Biochemist: The target is a Prosthecobacter GreA/GreB family transcription elongation factor: MSKIHYYDRIRLRPLHTTESSEEDDLCIQIVYPQEADAVAGRISSEAPVGQAALHRKEGETITFNAQGQRMRMRIISIEKHGVTA

The starting nanobody is: QVQLQESGGGLVQAGGSLRLSCAASERPIVFYPIGWFRQGPGKEREFAAAIFWLVDKIYYADSVKGRFTISRDNDKNTVYLQMNSLKPDDTAVYYCAAQRRFQEGSSNIEEAFLYWGQGTQVTVSS

Predicted complex (target, then binder):
């Protein structure tokens, strides 16, 4: 299993006490800070979610704080840069 | 799936203020980027403001910068749009919307948002 690197696209599933649903999944691409564009889902490696996800593997749970809220998410899938059909 | 309901619209004189609310249900709003969009008479729907809390970013359209402020209250599962120094050109139906997934290659901010409220009317008289 490869680790998340820059420009990989990742699918994250929020974890909470009620049923999880793929409808809640977040899809982002980890990029360098100067390339960030949150509208397009291009997320800085320095943002909390980017820091937590970088170098992690599929199936791992990440935890981070964003605006005073503790977040837990599972890495559902990683799409490696340059391998998408 | 997240459901959104706007409130707080109404009639106000130019120079006045209004605060719009976007109450979310079924899902915690903290998981979603939230945007406000508006559609004026005879115009296409346009972006006004958005909050992307996972990356601590707030965006405003140039036409509302300095006058509108987006904020949230997680305990009430609600996002707000504070609108100050209102002008007749701000007359529109205001929609809140939630993003679940970004759309690859899309630079159109409206296409990034999938879940929409029904809208609330804001009318600014001269």
């Amino acid at each position: 299993m490869s680790k998340i690197h820059y420009y990989d696209r990742i699918r994250l599933r929020p974890l909470h006490t009620t049923e999880s649903s793929e409808e809640d999944d977040l899809c982002i691409q980890i990029v360098y800070p100067q390339e960030a564009d949150a509208v397009a889902g291009r997320i800085s490696s320095e943002a909390p979610v980017g820091q937590a996800a970088l170098h992690r593997k599929e199936g791992e749970t990440i935890t981070f704080n964003a605006q005073g809220q503790r977040m837990r998410m599972r890495i559902i899938s990683i799409e490696k840069h340059g391998v998408t059909a | 799936q997240v459901q959104l309901q706007e409130s707080g619209g109404g009639l106000v004189q130019a120079g006045g203020s209004l605060r719009l609310s976007c109450a979310a249900s079924e899902r915690p709003i903290v998981f979603y980027p939230i945007g406000w969009f508006r559609q004026g008479p005879g115009k296409e729907r346009e972006f006004a403001a958005a909050i992307f809390w996972l990356v601590d970013k707030i965006y405003y359209a140039d036409s509302v910068k300095g006058r509108f402020t987006i904020s949230r209250d997680n305990d009430k599962n609600t996002v707000y749009l504070q609108m100050n120094s209102l002008k007749p050109d701000d007359t529109a139906v205001y929609y809140c919307a939630a993003q679940r997934r970004f759309q690859e290659g899309s630079s159109n901010i409206e296409e990034a948002f999938l879940y929409w409220g029904q809208g609330t009317q804001v009318t600014v008289s001269s």

How does it sit?

Structural biologist: All structures and binding changes here are computed, not measured. Numbering is sequential along each chain. CDR1 meets target Pro14, His16 and Asp24; CDR2 covers a hydrophobic patch around target Leu26 and Phe64; CDR3 reaches target Arg9, Ile28 and Val39. Each candidate mutates the best binder so far, the reference.

Biochemist: Binder Trp53 touches target Gln67, and Phe102 touches target Cys27, Ile28 and Gly41. Might tryptophan 53 to phenylalanine with phenylalanine 102 to leucine bind more poorly?

Structural biologist: No, binding should be similar, so the reference stays. Phe53 keeps Gln67, while Leu102 keeps only Ile28, suggesting some tolerance for smaller hydrophobes.

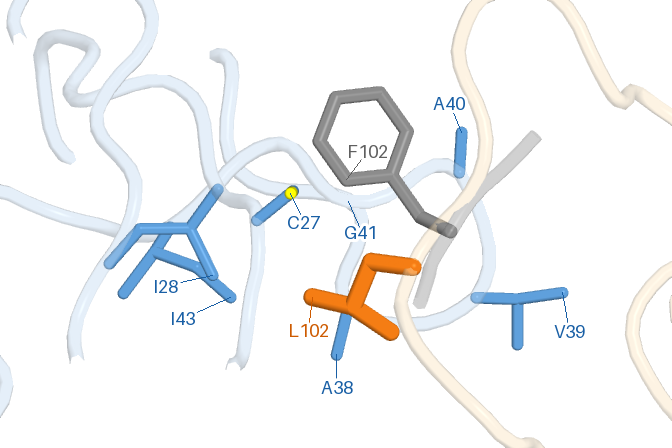
Phenylalanine 102 to leucine near target Cys27 and Ile28, with the old side chain gray, the new orange and the target blue. Only one of the repeated predictions is pictured each time, with dashes for its possible hydrogen bonds; the description keeps to bonds found in a majority of the models.

Biochemist: Binder Phe31 rests on target Pro14, His16 and Met71, Phe52 on target Ala38 and Val39. Is binding lost with phenylalanine 31 to tryptophan, phenylalanine 52 to lysine and tryptophan 53 to histidine?

Structural biologist: Yes, predicted binding declines. No reliable pose emerges to explain why.

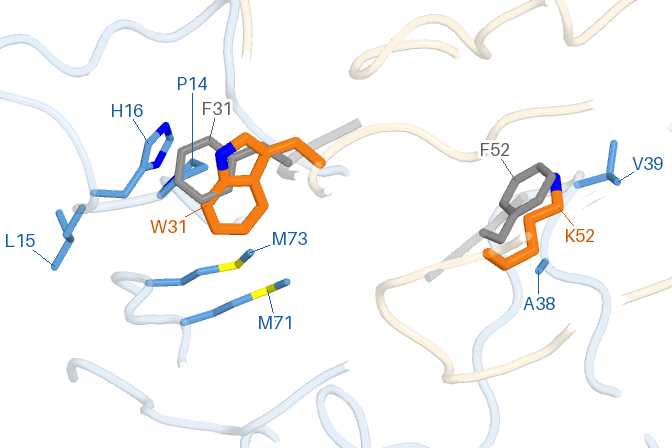
Phenylalanine 31 to tryptophan and phenylalanine 52 to lysine, near target His16 and Val39.

Biochemist: Binder Arg100 grazes target Glu23, and Glu104 salt-bridges target Arg9. Is phenylalanine 31 to tyrosine, arginine 100 to valine and glutamate 104 to isoleucine a worse combination?

Structural biologist: No, it's predicted to be comparable, and isn't kept. Tyr31 holds the same partners, Val100 has none, and Ile104 packs against target Arg9, Gln29 and Arg42, perhaps offsetting the lost bridge.

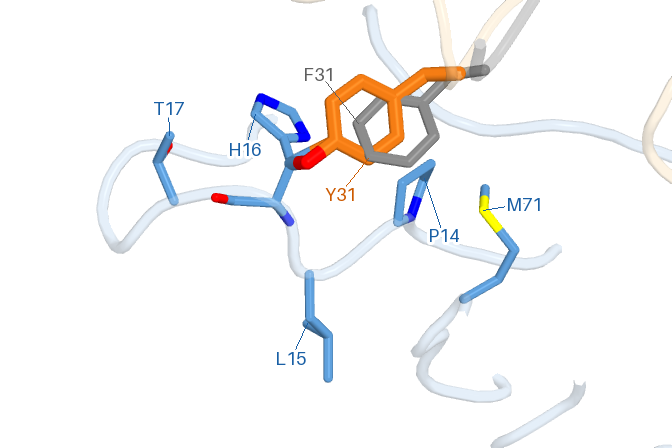
Phenylalanine 31 to tyrosine near target Pro14, His16 and Met71.

Biochemist: Binder Leu54 contacts target Leu26, Phe64 and Met71; Ile109 contacts target Val39. Leucine 54 to isoleucine with isoleucine 109 to phenylalanine: gain, loss or wash?

Structural biologist: A predicted wash, also set aside. Ile54 trades Met71 for target Met73 and Phe109 keeps Val39, so the hydrophobic coverage seems equivalent.

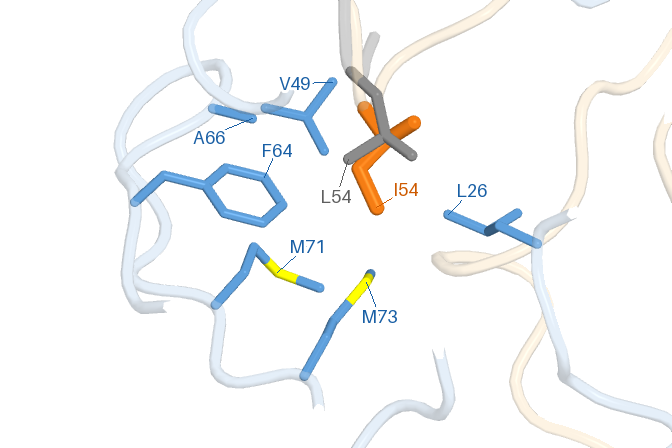
Leucine 54 to isoleucine near target Leu26 and Phe64.

Biochemist: In CDR3, Ser106 brushes target Ala40, and Ala112 target Val39. How would you classify glutamate 104 to isoleucine, serine 106 to asparagine and alanine 112 to glutamine?

Structural biologist: Affinity-enhancing, by prediction, and the new reference. Ile104 lies against target Arg9, Cys27, Ile28 and Gln29, Asn106 stays peripheral, and Gln112 hydrogen-bonds to Val39's backbone. That bond may matter, since Ile104 brought no gain in its earlier combination, but nothing isolates it.

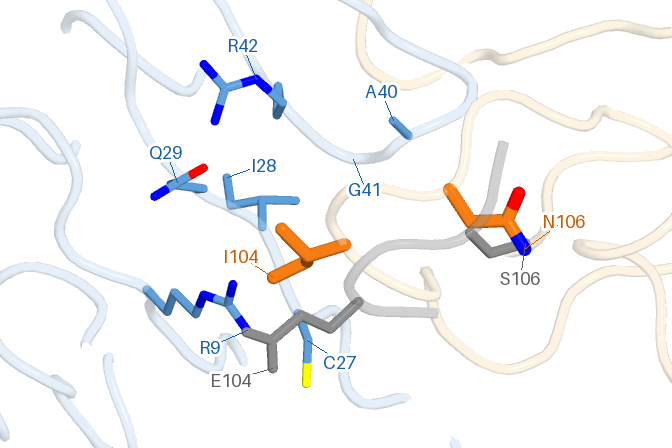
Glutamate 104 to isoleucine and serine 106 to asparagine, near target Arg9 and Ala40.

Biochemist: Binder Pro28 skims target His16 and Asp24; Val55 meets target Ile43. Might proline 28 to phenylalanine with valine 55 to isoleucine bind more poorly?

Structural biologist: Yes, poorer binding is expected. Ile55 adds target Ala38 and Ala47, but Phe28 only grazes Asp24. Hydrogen bonds to target Glu23 and Asp24 vanish or shift, possibly reflecting a disturbed CDR1.

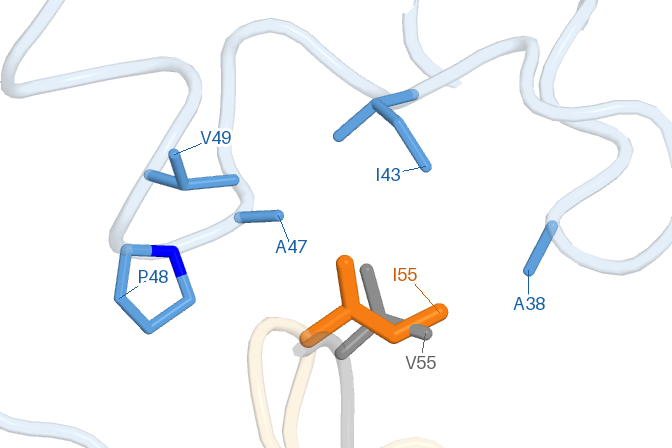
Valine 55 to isoleucine near target Ala38, Ile43 and Ala47.

Biochemist: Binder Tyr59 now leans on target Val39, which Asn106 brushes. Is binding lost with tyrosine 59 to glutamine and asparagine 106 to glycine?

Structural biologist: Yes, modelled binding declines. Gln59 hardly reaches Val39 and Gly106 disengages. Lost ring packing or a floppier loop could be responsible.

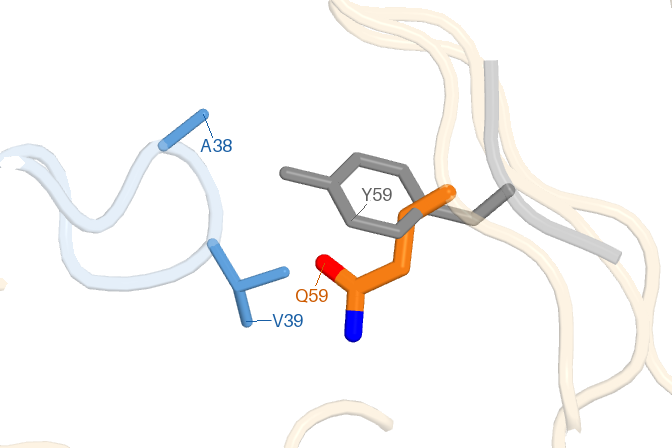
Tyrosine 59 to glutamine near target Ala38 and Val39.

Biochemist: Binder Leu54 now touches target Leu26, Val49 and Phe64. Is a candidate with phenylalanine 31 to tyrosine, leucine 54 to tyrosine and isoleucine 109 to tryptophan worse?

Structural biologist: No, it's predicted to be better, and becomes the reference. Tyr54 packs against target Leu26, Ile43 and Val49, with a backbone-to-backbone hydrogen bond to Val49. Tyr31 keeps target Pro14, His16 and Met71, and Trp109 covers target Val39. The larger rings may fit these largely hydrophobic surfaces better.

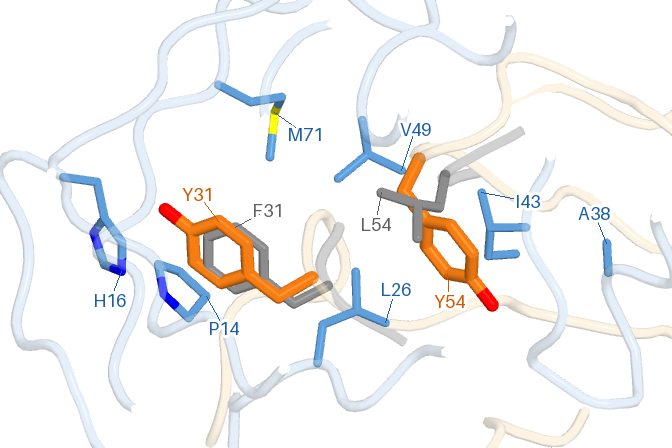
Leucine 54 to tyrosine and phenylalanine 31 to tyrosine, near target Val49 and His16.

Biochemist: Binder Gln103 grazes target Ala40. Does glutamine 103 to arginine, with tyrosine 54 to leucine, weaken the binder?

Structural biologist: Yes, it's computed to be weaker. Arg103 remains marginal, while Leu54 retains hydrophobic contacts but loses the backbone bond, making it the likelier cause.

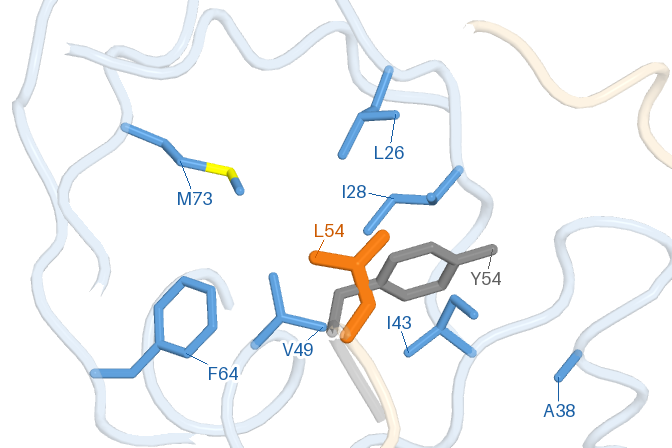
Tyrosine 54 to leucine near target Leu26, Val49 and Phe64.

Biochemist: Binder Gln99 skims target Val39. Glutamine 99 to leucine with glutamine 103 to arginine: gain, loss or wash?

Structural biologist: A predicted wash, not adopted. Leu99 makes no lasting contact and Arg103 only brushes target Ala40, which points again to position 54 for the previous loss.

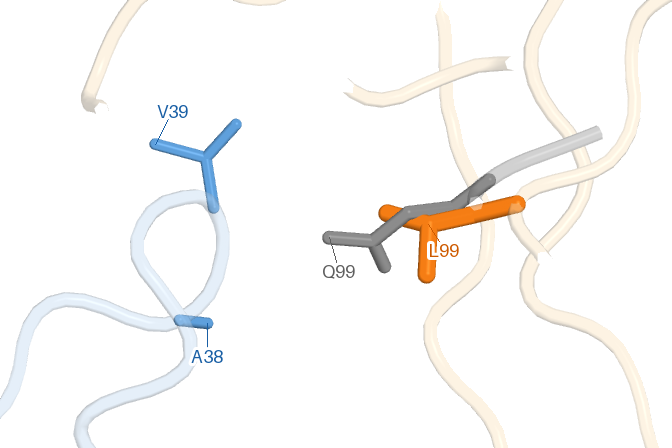
Glutamine 99 to leucine near target Ala38 and Val39.

Biochemist: How would you classify tyrosine 31 to phenylalanine, beside target His16, with tyrosine 54 to aspartate, beside target Val49?

Structural biologist: Strongly affinity-reducing, by prediction. Phe31 keeps its partners, but Asp54 loses the packing and backbone bond. A short, charged side chain probably suits this hydrophobic patch badly.

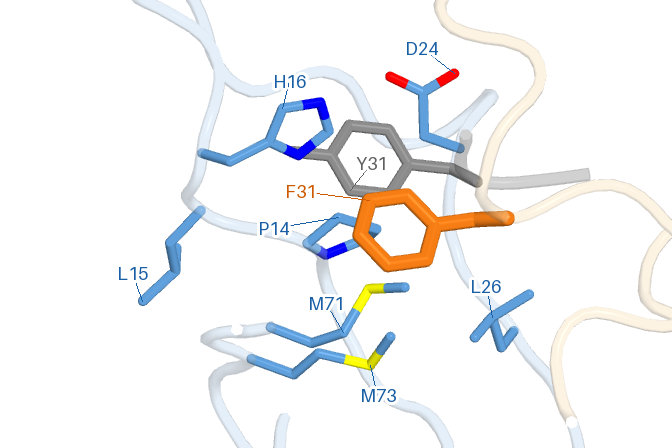
Tyrosine 31 to phenylalanine near target Pro14, His16 and Met71.

Biochemist: Binder Val30 rests on target Gln69 and Met71. Might valine 30 to serine, tyrosine 54 to leucine and glutamine 103 to arginine bind more poorly?

Structural biologist: Yes, poorer binding is expected. Ser30 hydrogen-bonds to Gln69, and Leu54 keeps the backbone bond this time but misses target Ile43. That suggests tyrosine's bulk matters beyond the bond.

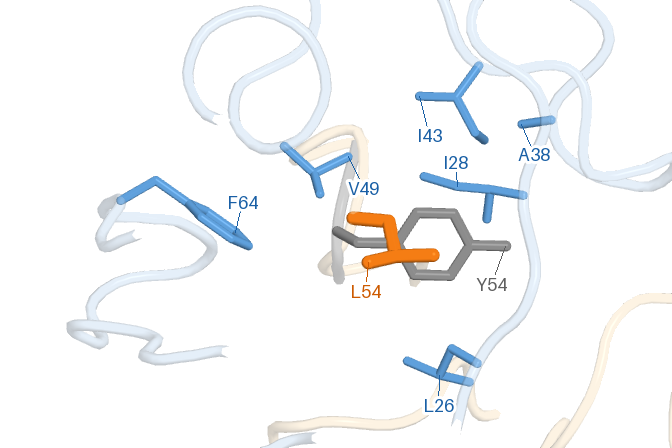
Tyrosine 54 to leucine near target Leu26, Ile43 and Val49.

Biochemist: Binder Ile51 touches target Gln67; Arg101 touches target Cys27, near target Arg11. Is binding lost with isoleucine 51 to valine and arginine 101 to isoleucine?

Structural biologist: No, predicted binding is preserved, and the reference stands. Val51 loses Gln67, while Ile101 keeps Cys27 without the charge repulsion, so the effects may cancel.

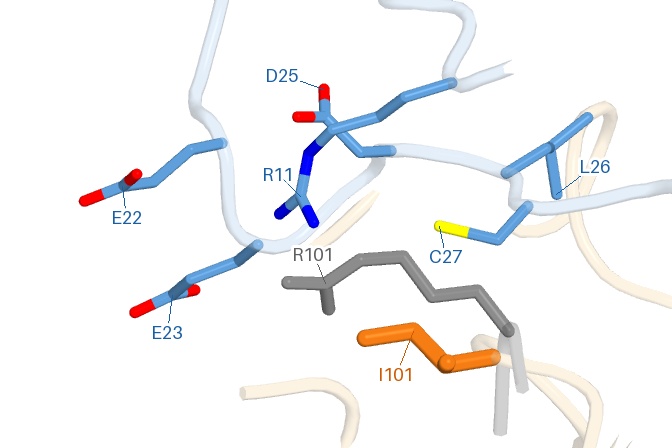
Arginine 101 to isoleucine near target Arg11 and Cys27.

Biochemist: Binder Arg27 salt-bridges target Asp24; Ile104 contacts target Arg9, Ile28 and Gln29. Is arginine 27 to phenylalanine with isoleucine 104 to leucine worse?

Structural biologist: Yes, worse in the prediction. Phe27 disengages, and Leu104 trades Gln29 for target Gly41. Losing Arg27's bridge plausibly hurts, although binder Arg100 now pairs with Asp24.

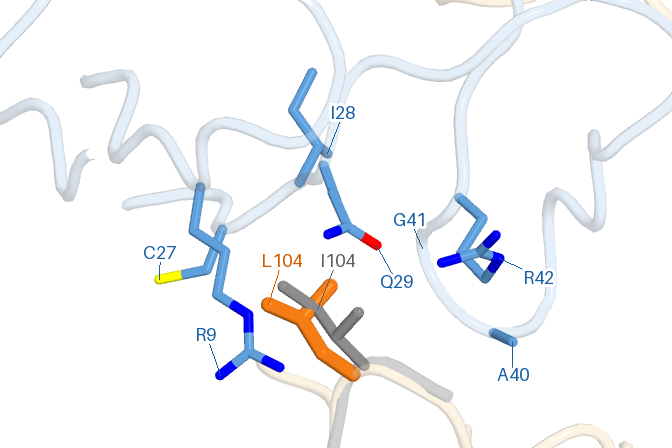
Isoleucine 104 to leucine near target Arg9, Ile28 and Gly41.

Biochemist: Binder Trp109 and, faintly, Asn106 meet target Val39. Do tyrosine 54 to leucine, asparagine 106 to serine and tryptophan 109 to proline weaken binding?

Structural biologist: Yes, weaker binding is predicted. Leu54 contacts only target Leu26 and Met73, while Ser106 and Pro109 scarcely reach Val39. Thinner packing at both patches probably contributes.

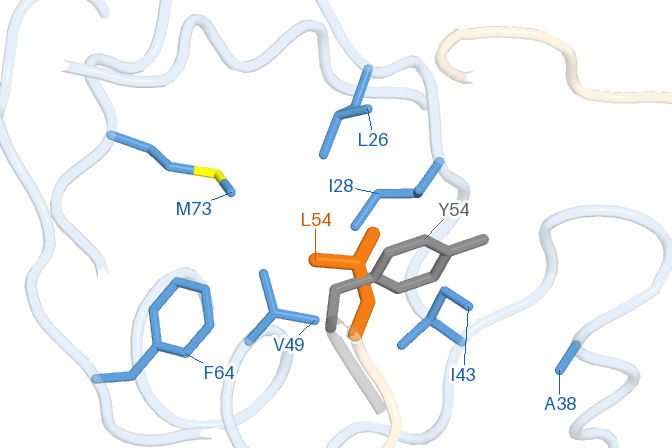
Tyrosine 54 to leucine near target Leu26 and Met73.

Biochemist: Around target Val39, take glutamine 99 to phenylalanine, tryptophan 109 to leucine and glutamine 112 to isoleucine. Gain, loss or wash?

Structural biologist: A predicted loss. Leu109 and Ile112 still touch Val39, and Phe99 grazes target Leu26, so the contacts don't readily explain it.

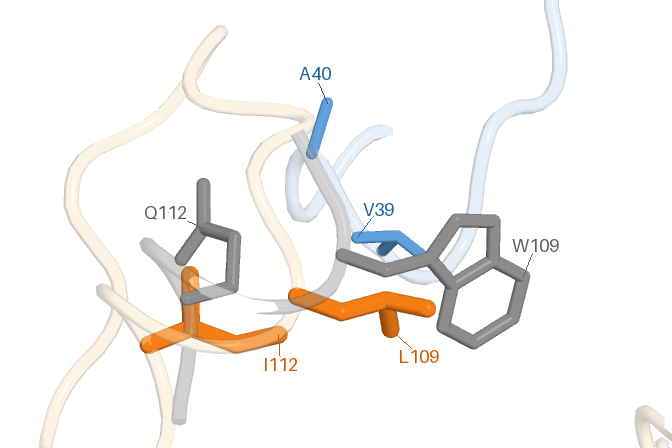
Glutamine 112 to isoleucine and tryptophan 109 to leucine, near target Val39 and Ala40.

Biochemist: Binder Trp53 now spans target Phe64, Gln67, Met71 and Met73. How would you classify tryptophan 53 to proline with valine 30 to serine?

Structural biologist: Affinity-enhancing as modelled, so both carry forward. Pro53 makes only glancing contacts, but Ser30's backbone bonds to target Gln69, binder Tyr32 gains target Leu26, and Arg100 bridges target Asp24. Proline might favorably stiffen CDR2, though contacts can't establish that.

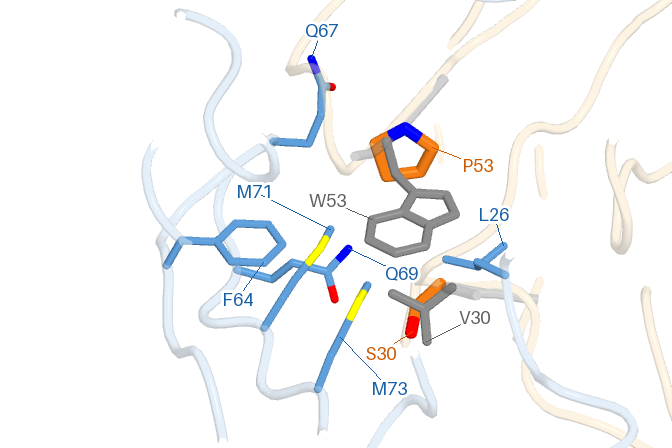
Tryptophan 53 to proline and valine 30 to serine, near target Gln69 and Met71.

Biochemist: Binder Arg27 now pairs with target Glu23 and Asp24; Phe102 contacts target Ile28, Val39 and Gly41. Might arginine 27 to glutamate with phenylalanine 102 to tyrosine bind more poorly?

Structural biologist: Yes, far poorer binding is expected. Glu27 faces two acidic residues, probably repelling them, and Tyr102 retains only Ile28.

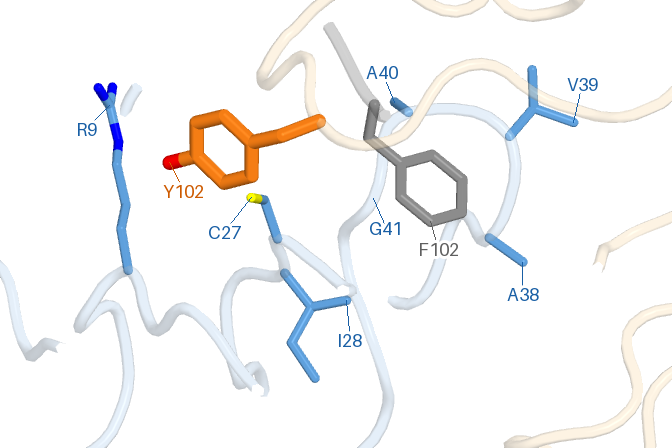
Phenylalanine 102 to tyrosine near target Ile28, Val39 and Gly41.

Biochemist: Binder Phe52 covers target Ala38 and Val39; Ile58 brushes target Gln67. Is binding lost with phenylalanine 52 to tyrosine and isoleucine 58 to valine?

Structural biologist: No, a gain is predicted, and both are kept. Tyr52 holds the same partners, Val58 has none, and binder Phe102 shifts onto target Leu26 and Cys27. The contacts offer no clear cause.

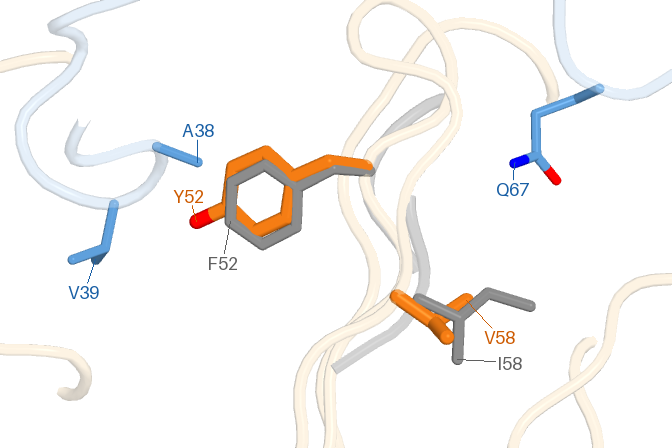
Phenylalanine 52 to tyrosine and isoleucine 58 to valine, near target Ala38, Val39 and Gln67.

Biochemist: Which design is best overall?

Structural biologist: That candidate, predicted to bind far better than the start: QVQLQESGGGLVQAGGSLRLSCAASERPISYYPIGWFRQGPGKEREFAAAIYPYVDKVYYADSVKGRFTISRDNDKNTVYLQMNSLKPDDTAVYYCAAQRRFQIGNSNWEEQFLYWGQGTQVTVSS

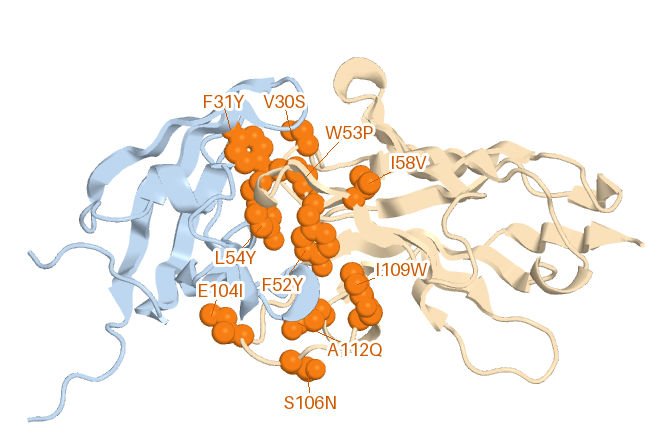
The final complex, target pale blue and binder pale orange, with side chains that differ from the start as orange spheres.

Biochemist: What does this target want from a binder?

Structural biologist: The predictions favor tyrosine at binder position 54 against target Leu26 and Val49, an aromatic ring at 31 against target Pro14 and His16, and arginines at 27 and 100 facing target Asp24. Around target Ala38 and Val39, they favor aromatics at 52, 59 and 109 and a hydrogen-bonding glutamine at 112, with hydrophobic binder Phe102 and Ile104 beside target Cys27. Binder Ser30 and Pro53 are favored as a pair; because mutations came in groups, individual credit remains uncertain. The predictions argue against acidic residues at 27 or 54, and against shrinking the rings at 54, 59 or 109.